User: What is the target, and where does the binder sit on it?

Model: It is an Rrf2 family transcriptional regulator from an Omnitrophica bacterium. The binder, a nanobody, is modelled against a patch of loops and the neighbouring helix and strand residues. All structures and binding effects here, however plausible, are computed rather than measured.

User: Here is the target sequence: MINKSSLLAIKALTELAQLPPGECEGAGSIAQKINAPANYLGKILQSLASRGLIISQKGKGGGFRLERSPKKIRLFDIVAAIEDTGKWSKCFLGRKQCLDSSPCHVHDQWKHVKETNIKFLEGINLYDLGK

And here is the starting nanobody: QVQLVESGGGLVQAGGSLRLSCAASGSIDDIYGMGWYRQAPGKQRELVAVITLLDRPYYADSVEGRSTISSDNAKNTVYLQLSSLKPEDTAVYYCNANVYESYRKRKDKTYWGQGTQVTVSS

Predicted structure:
């Protein structure tokens, strides 16, 4: 369901959630801890920063930190920053319009699967995951 | 607004132990770390220990091996166990809480308690 970049983003933010107050962590250090390629992670961190989930700080002791409490960062927020979650509303058969009023053969079953996945991602935050 | 109430200080003989407590109340949802600092007369306030929201502790070198910080999330309370106390540990011990200000400016804010006196006699 979620792609590899989204999984790395979740792992990276879990590391940032461990930081003591006032501290940041550099992309290289994060990449080493989560066993990710440094350049690839750097792009992921830039996407997370552009979406307001992390803050970059310059200079000595700089790097990245969470923008807000881990209790206020849902898994859905992270995944939506990395990949197109609009694809999860599409018909199983790829039809552009598969509405409740004009369903395909598996519409109700696929709707249930999509809703369950979204509810999972919306119901878990970084604090839940990291404790 | 976060309010912090310290307790557990007092007079203790060298080599003894104390357990300090800090209860947090108010707008506590955005606390991401709580810590203990101390200030001896005529000296600057210095870090003793910090614990993060995910229960990861950090200690100053001066107390490493002689202190344990822990939290009880159900009571919004942080504890500092001090052991093998020395006269040099005599100070006012302050609890603090670090809070994200995420709904406004993305600025952290630090709240402080009133402090509790620890006196270690030789």
């Amino acid at each position: 369901m979620i792609n590899k970049s989204s999984l790395l983003a979740i792992k990276a933010l879990t590391e940032l959630a461990q930081l003591p107050p006032g501290e940041c962590e550099g992309a290289g250090s994060i990449a080493q801890k989560i066993n990710a390629p440094a350049n690839y992670l750097g792009k992921i961190l830039q996407s997370l920063a552009s979406r307001g989930l992390i803050i970059s700080q310059k200079g000595k002791g700089g790097g990245f930190r969470l923008e807000r409490s881990p209790k206020k960062i849902r898994l859905f927020d992270i995944v939506a920053a990395i990949e197109d979650t609009g694809k999860w509303s599409k018909c199983f058969l790829g039809r552009k319009q598969c509405l409740d009023s004009s369903p395909c053969h598996v519409h109700d079953q696929w709707k249930h699967v999509k809703e369950t996945n979204i509810k999972f991602l919306e119901g878990i935050n970084l604090y839940d995951l990291g404790k | 607004q976060v309010q912090l109430v310290e307790s557990g200080g007092g007079l203790v003989q060298a080599g003894g132990s104390l357990r300090l407590s800090c209860a947090a109340s108010g707008s506590i949802d955005d606390i991401y770390g709580m810590g203990w600092y101390r200030q001896a007369p005529g000296k600057q306030r210095e870090l003793v220990a910090v614990i993060t929201l995910l229960d990861r502790p950090y200690y100053a070198d001066s107390v490493e091996g002689r202190s344990t910080i822990s939290s009880d999330n159900a009571k919004n309370t942080v504890y500092l166990q001090l052991s093998s106390l020395k006269p040099e540990d005599t100070a006012v011990y302050y609890c603090n809480a670090n809070v994200y200000e995420s709904y406004r400016k993305r600025k952290d804010k630090t709240y402080w308690g009133q402090g509790t006196q620890v006196t270690v006699s030789s």

Numbering runs sequentially along each chain, with no antibody scheme. I'll begin with G33→A + N98→Y + S102→G in the nanobody. G33 in CDR1 grazes target P21, N98 in CDR3 rests against it, and S102 has no steady contact. Is this bad news for binding?

Model: No, good news: predicted binding rises, and this variant becomes the baseline. A33 and Y98 both lie against target P21. G102 brushes target E67, to which binder Y103 gains a backbone hydrogen bond. Fuller nonpolar cover of the proline ring may explain the gain, though no single mutation can take the credit.

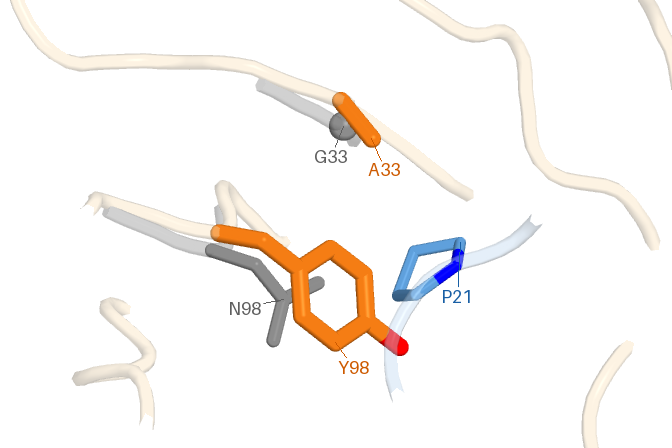
N98→Y and G33→A around target P21, with old side chains gray, new ones orange and target residues blue. Here and below, any dashes link polar atoms that lie close in one sampled model; the discussion ignores those that don't recur across predictions.

User: Take L53→M + L54→T + Y98→T. In CDR2, L53 touches target P70, K71 and Y127, and L54 touches target A17, Q18, Y127 and G130. Y98 sits on target P21. Would this help or hurt the interaction?

Model: Hurt, and badly, in the prediction. The nanobody has no reliable placement, so the baseline stays. Two small polar threonines may give up too much nonpolar surface, but the three effects can't be separated.

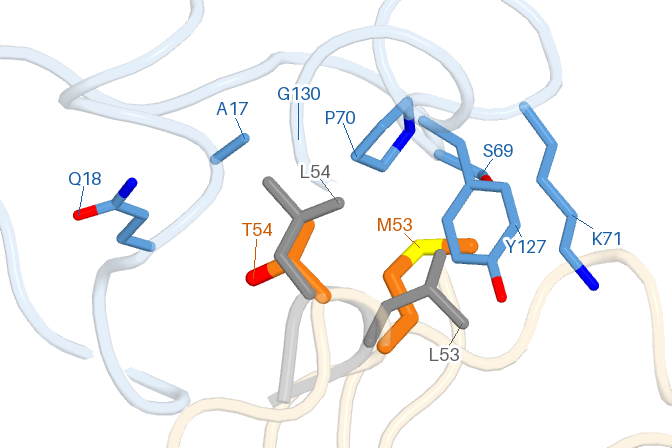
L54→T and L53→M near target A17, Q18, P70, K71, Y127 and G130.

User: Does L53→I + L54→V, replacing those same leucines beside target Y127, enhance binding?

Model: Yes, it enhances predicted binding, and both mutations carry forward. I53 and V54 meet the same target residues as the leucines, so the contacts don't explain the gain. Perhaps these stiffer, beta-branched hydrophobic side chains fit the patch more neatly.

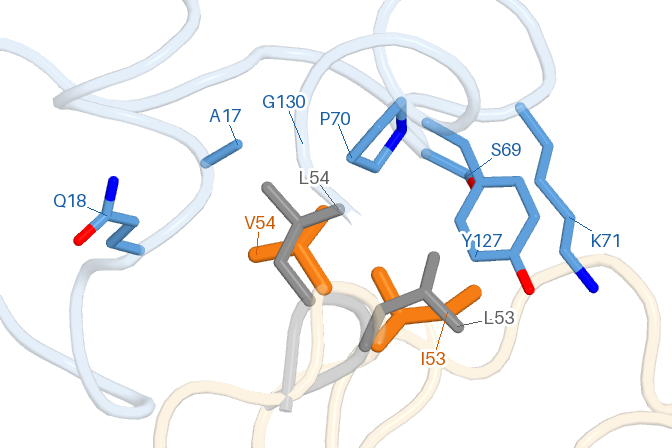
L54→V and L53→I beside target A17, Q18, P70, K71, Y127 and G130.

User: Y100 in CDR3 lies along target E67, R68 and S69. Is Y100→L bad news?

Model: No, modelled binding improves, and L100 joins the baseline. It contacts target L66, E67 and R68. In CDR1, D29 and I31 gain backbone hydrogen bonds to target S69, and Y32 gains a hydrogen bond to the backbone of target L16. Binder V54 loses touch with target Y127. The smaller leucine may let CDR1 settle closer.

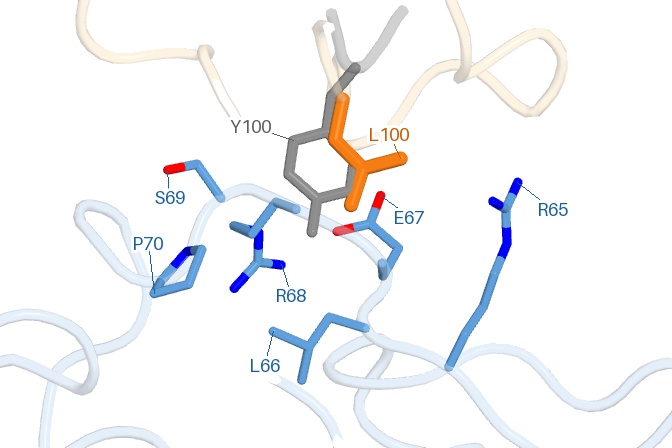
Y100→L against the target stretch from R65 to P70.

User: R56 in CDR2 leans on target Q18. Y98 covers target P21 and now hydrogen-bonds to the backbone of target G22. Would R56→W + Y98→K help or hurt?

Model: Hurt: the prediction is far worse, with no trustworthy docking, and neither mutation is kept. Lysine lacks a flat ring to lay on the proline, and tryptophan may be too bulky beside target Q18. Either could be responsible.

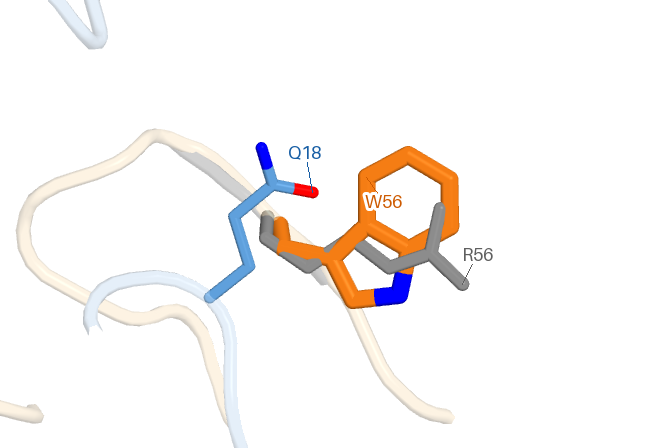
R56→W beside target Q18, with the variant laid onto the earlier design's pose.

User: Binder D29 makes a backbone hydrogen bond to target S69, V50 touches target P21, and L100 meets target L66, E67 and R68. Does D29→L + V50→D + L100→I enhance binding?

Model: No, it sharply reduces expected binding, and no dependable complex emerges. The baseline stands. I suspect V50→D, since burying a charge against a proline ring is costly, but it isn't tested alone.

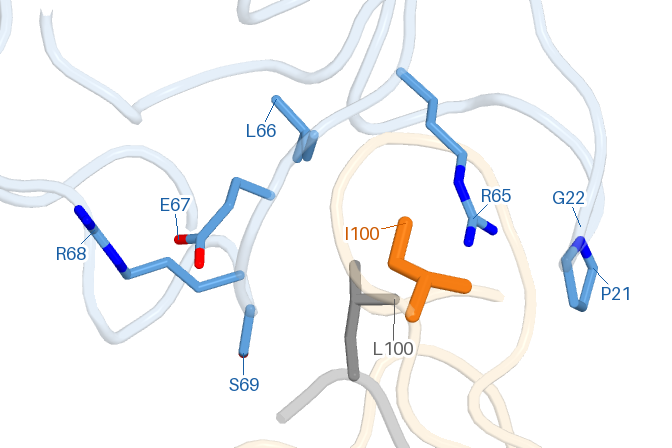
L100→I overlaid on the earlier design's pose, with target P21, G22 and R65 through S69.

User: In CDR1, D29 bonds to target S69, D30 forms a salt bridge with target K72, and A33 touches target P21. Is D29→H + D30→Y + A33→W bad news?

Model: Yes, predicted binding suffers greatly, and the variant is dropped. Its placement is too uncertain to show new contacts. Tyrosine cannot keep the salt bridge, and tryptophan may not fit where alanine does.

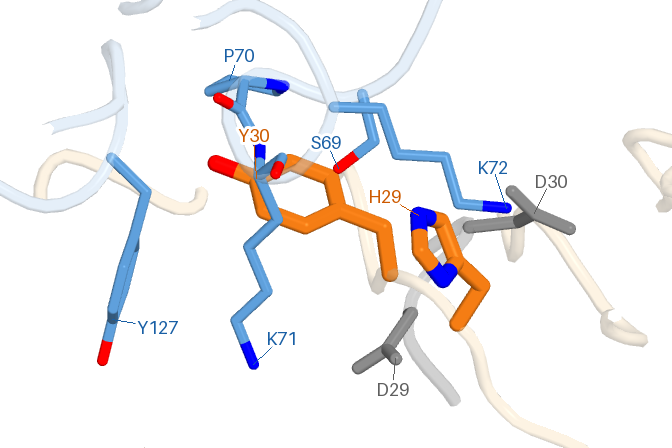
D30→Y and D29→H overlaid on the earlier design's pose, near target S69 through K72 and Y127.

User: T52 in CDR2 only skims target A17, Q18 and L19. Would T52→I help or hurt?

Model: Hurt, severely: this one mutation leaves no convincing modelled complex, so T52 stays. Such light contacts don't explain so large a loss. The space may be too tight for isoleucine, or the threonine hydroxyl may help shape CDR2.

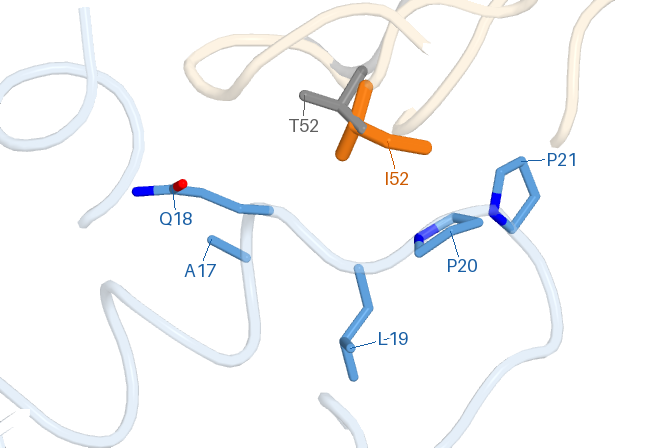
T52→I laid onto the earlier design's pose, beside target A17 through P21.

User: Back to binder L100, against target L66, E67 and R68. Does L100→Q enhance binding?

Model: No, it reduces computed binding, and leucine remains. Q100 still touches target E67 and R68, hydrogen-bonds to the backbone of target L66, and pairs backbone to backbone with target S69. Binder V54 loses a contact with target P70. The new bonds may not repay the cost of taking a polar amide out of water.

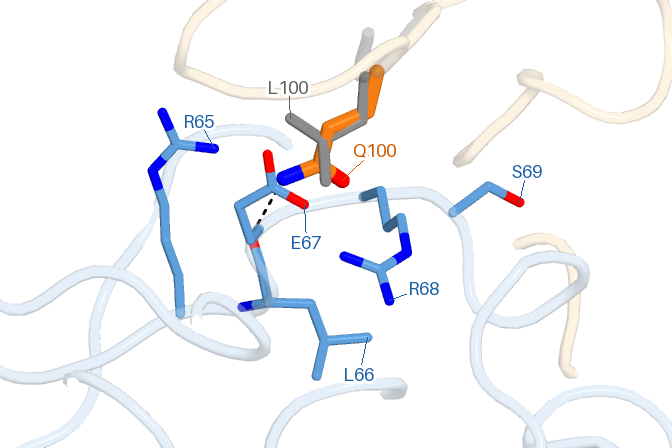
L100→Q alongside target R65 through S69.

User: Binder D30 pairs with target K72. Y32 hydrogen-bonds to the target backbone at L16, A17 and L19, and nestles among A17, L19, P21 and P70. Is D30→N + Y32→E bad news?

Model: Yes, expected binding suffers heavily, with no credible placement, so the baseline holds. Asparagine removes the charge facing target K72. Glutamate has neither tyrosine's ring nor its hydrogen-bond donor, which seems the larger loss, though the two mutations come together.

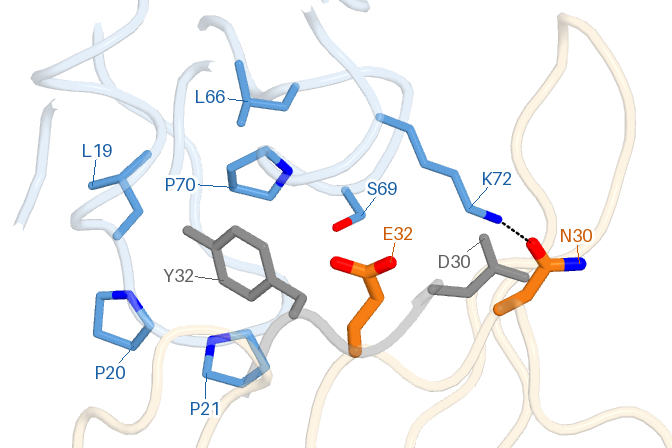
Y32→E and D30→N among target L19, P20, P21, L66, S69, P70 and K72.

User: Binder D29 holds target S69 through a backbone hydrogen bond. Would D29→E help or hurt?

Model: Neither, really: the prediction is about the same, and D29 stays. E29 keeps that bond and reaches target K72, while binder V54 regains target Y127. A bond made by the main chain probably cares little about side-chain length.

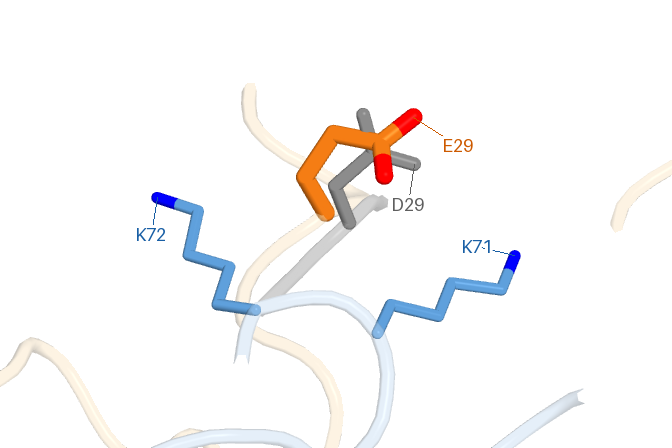
D29→E near target K71 and K72.

User: G102 in CDR3 just brushes target E67 and R68. Does G102→P enhance binding?

Model: No, modelled binding is essentially unaltered, so glycine remains. P102 grazes target E67, and binder V54 again picks up target Y127. The loop apparently accepts a rigid residue here without profiting from it.

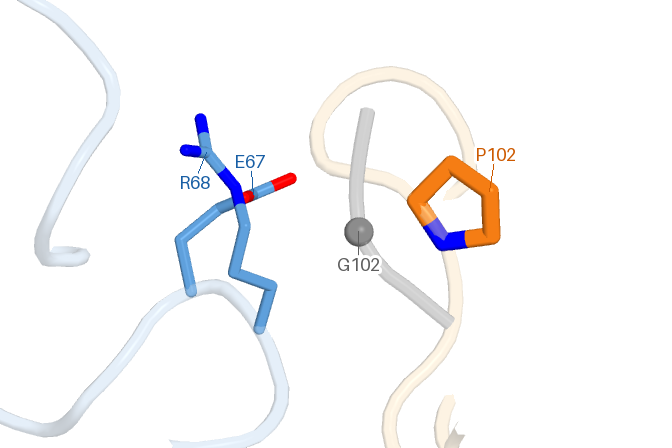
G102→P next to target E67 and R68.

User: D29→N removes the charge from that binder residue bonded to target S69. Is that bad news?

Model: No, it's neutral news in the prediction, and the baseline is unchanged. N29 keeps the backbone bond. Together with the glutamate result, this suggests the main chain matters more here than the charge.

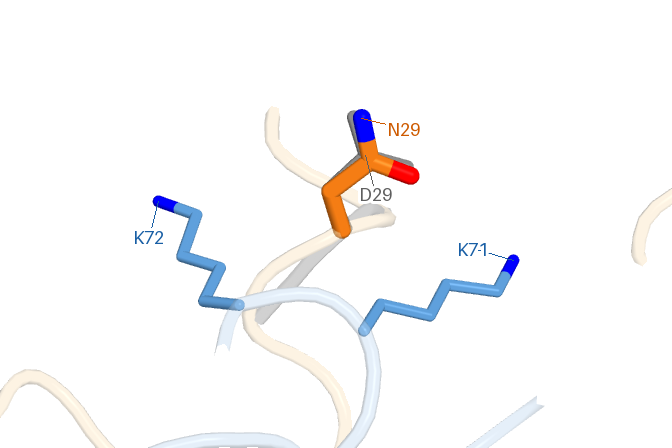
D29→N near target K71 and K72.

User: Binder A33 sits on target P21, and G102 lightly touches target E67 and R68. Would A33→I + G102→V help or hurt?

Model: Hurt, by a wide predicted margin. The nanobody finds no reliable position, and both mutations are discarded. Since position 102 accepts proline, crowding at 33 is the likelier cause, which also fits the variant containing A33→W. Valine isn't cleared, though.

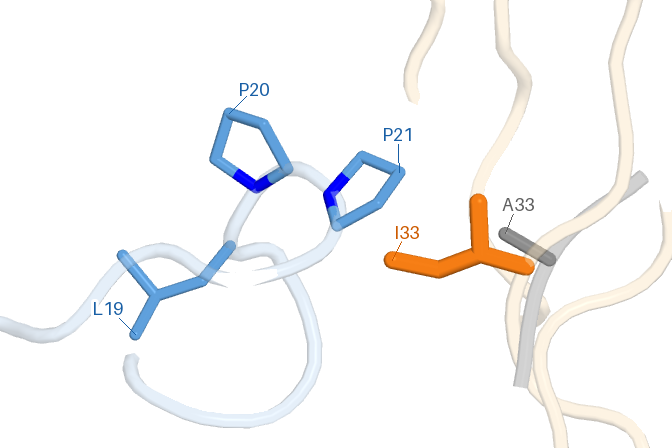
A33→I facing target L19, P20 and P21.

User: In CDR3, Y103 makes a backbone hydrogen bond to target E67, R104 grazes that glutamate, and R106 has no lasting contact. Does Y103→S + R104→G + R106→M enhance binding?

Model: Yes, it enhances computed binding and becomes the baseline. S103 keeps the backbone bond, while G104 and M106 make no steady contact with the target. The contacts don't account for the gain; altered loop flexibility or reduced positive charge might.

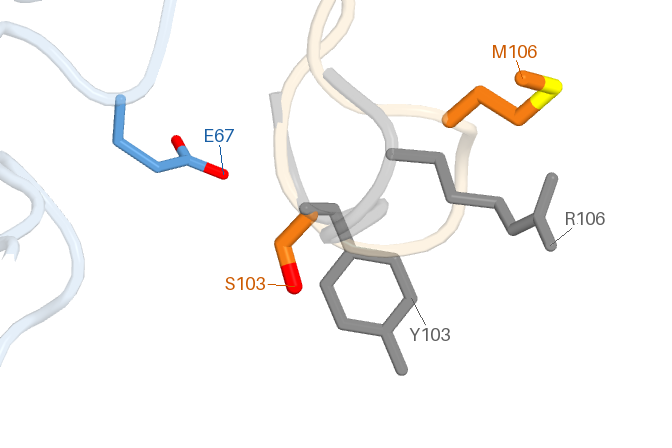
Y103→S and R106→M, shown with target E67.

User: Binder Y98 lies over target P21 and G22 and hydrogen-bonds to the G22 backbone. Is Y98→K on its own bad news?

Model: Yes, predicted binding falls steeply, so tyrosine stays. K98 touches target P21 but loses G22. Binder Y32 loses its bonds to the backbone of target L16 and A17, and D29 loses a salt bridge it has in this baseline with target K71. New hydrogen bonds from binder R56 to target Q18 and from the G104 backbone to target E67 don't compensate. Y98 probably both grips this target loop and helps seat CDR1.

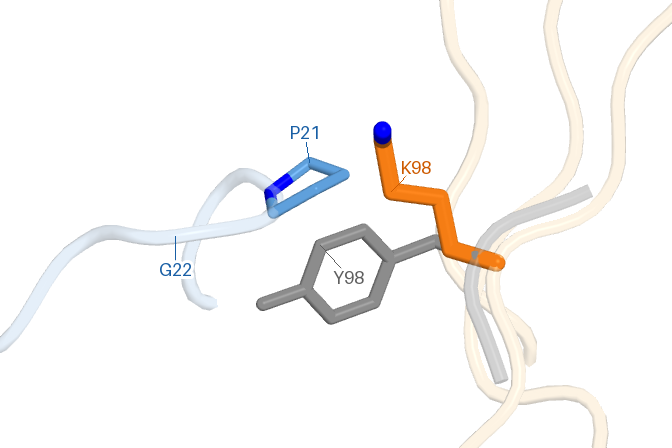
Y98→K at target P21 and G22.

User: Which design comes out best overall?

Model: The one carrying G33→A + L53→I + L54→V + N98→Y + Y100→L + S102→G + Y103→S + R104→G + R106→M. It is predicted to bind far better than the start, with a confidently modelled interface.

Its sequence is: QVQLVESGGGLVQAGGSLRLSCAASGSIDDIYAMGWYRQAPGKQRELVAVITIVDRPYYADSVEGRSTISSDNAKNTVYLQLSSLKPEDTAVYYCNAYVLEGSGKMKDKTYWGQGTQVTVSS

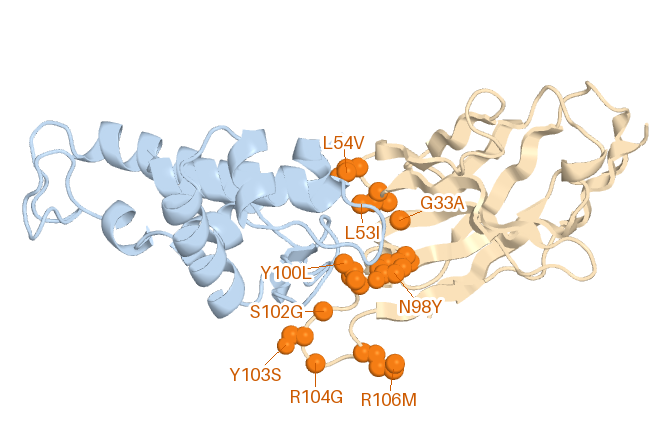
The whole final complex, with the target pale blue, the binder pale orange and side chains that differ from the start as orange spheres.

User: So what does this target want from a binder?

Model: The predictions favor a snug enclosure of target P21: binder tyrosines at 32 and 98, which also hydrogen-bond to the target backbone, with small nonpolar A33 and V50 alongside. They favor beta-branched hydrophobic residues at 53 and 54, facing target A17, P70 and Y127, and leucine over tyrosine or glutamine at 100, against target L66 and R68.

Around that core, the best model has salt bridges from binder D30 to target K72 and from D108 to target R65. Binder Y58 and N73 hydrogen-bond to the target's Q18 backbone and Y127, respectively. None of these four positions is tested alone. Binder positions 29, 31 and 103 bond through their backbones, and 29 and 102 tolerate some variation.

The predictions argue most directly against lysine at 98 and isoleucine at 52. With less certainty, because the mutations come in groups, they also disfavor bulk at 33, acidic residues at 32 or 50, and losing the negative charge at 30.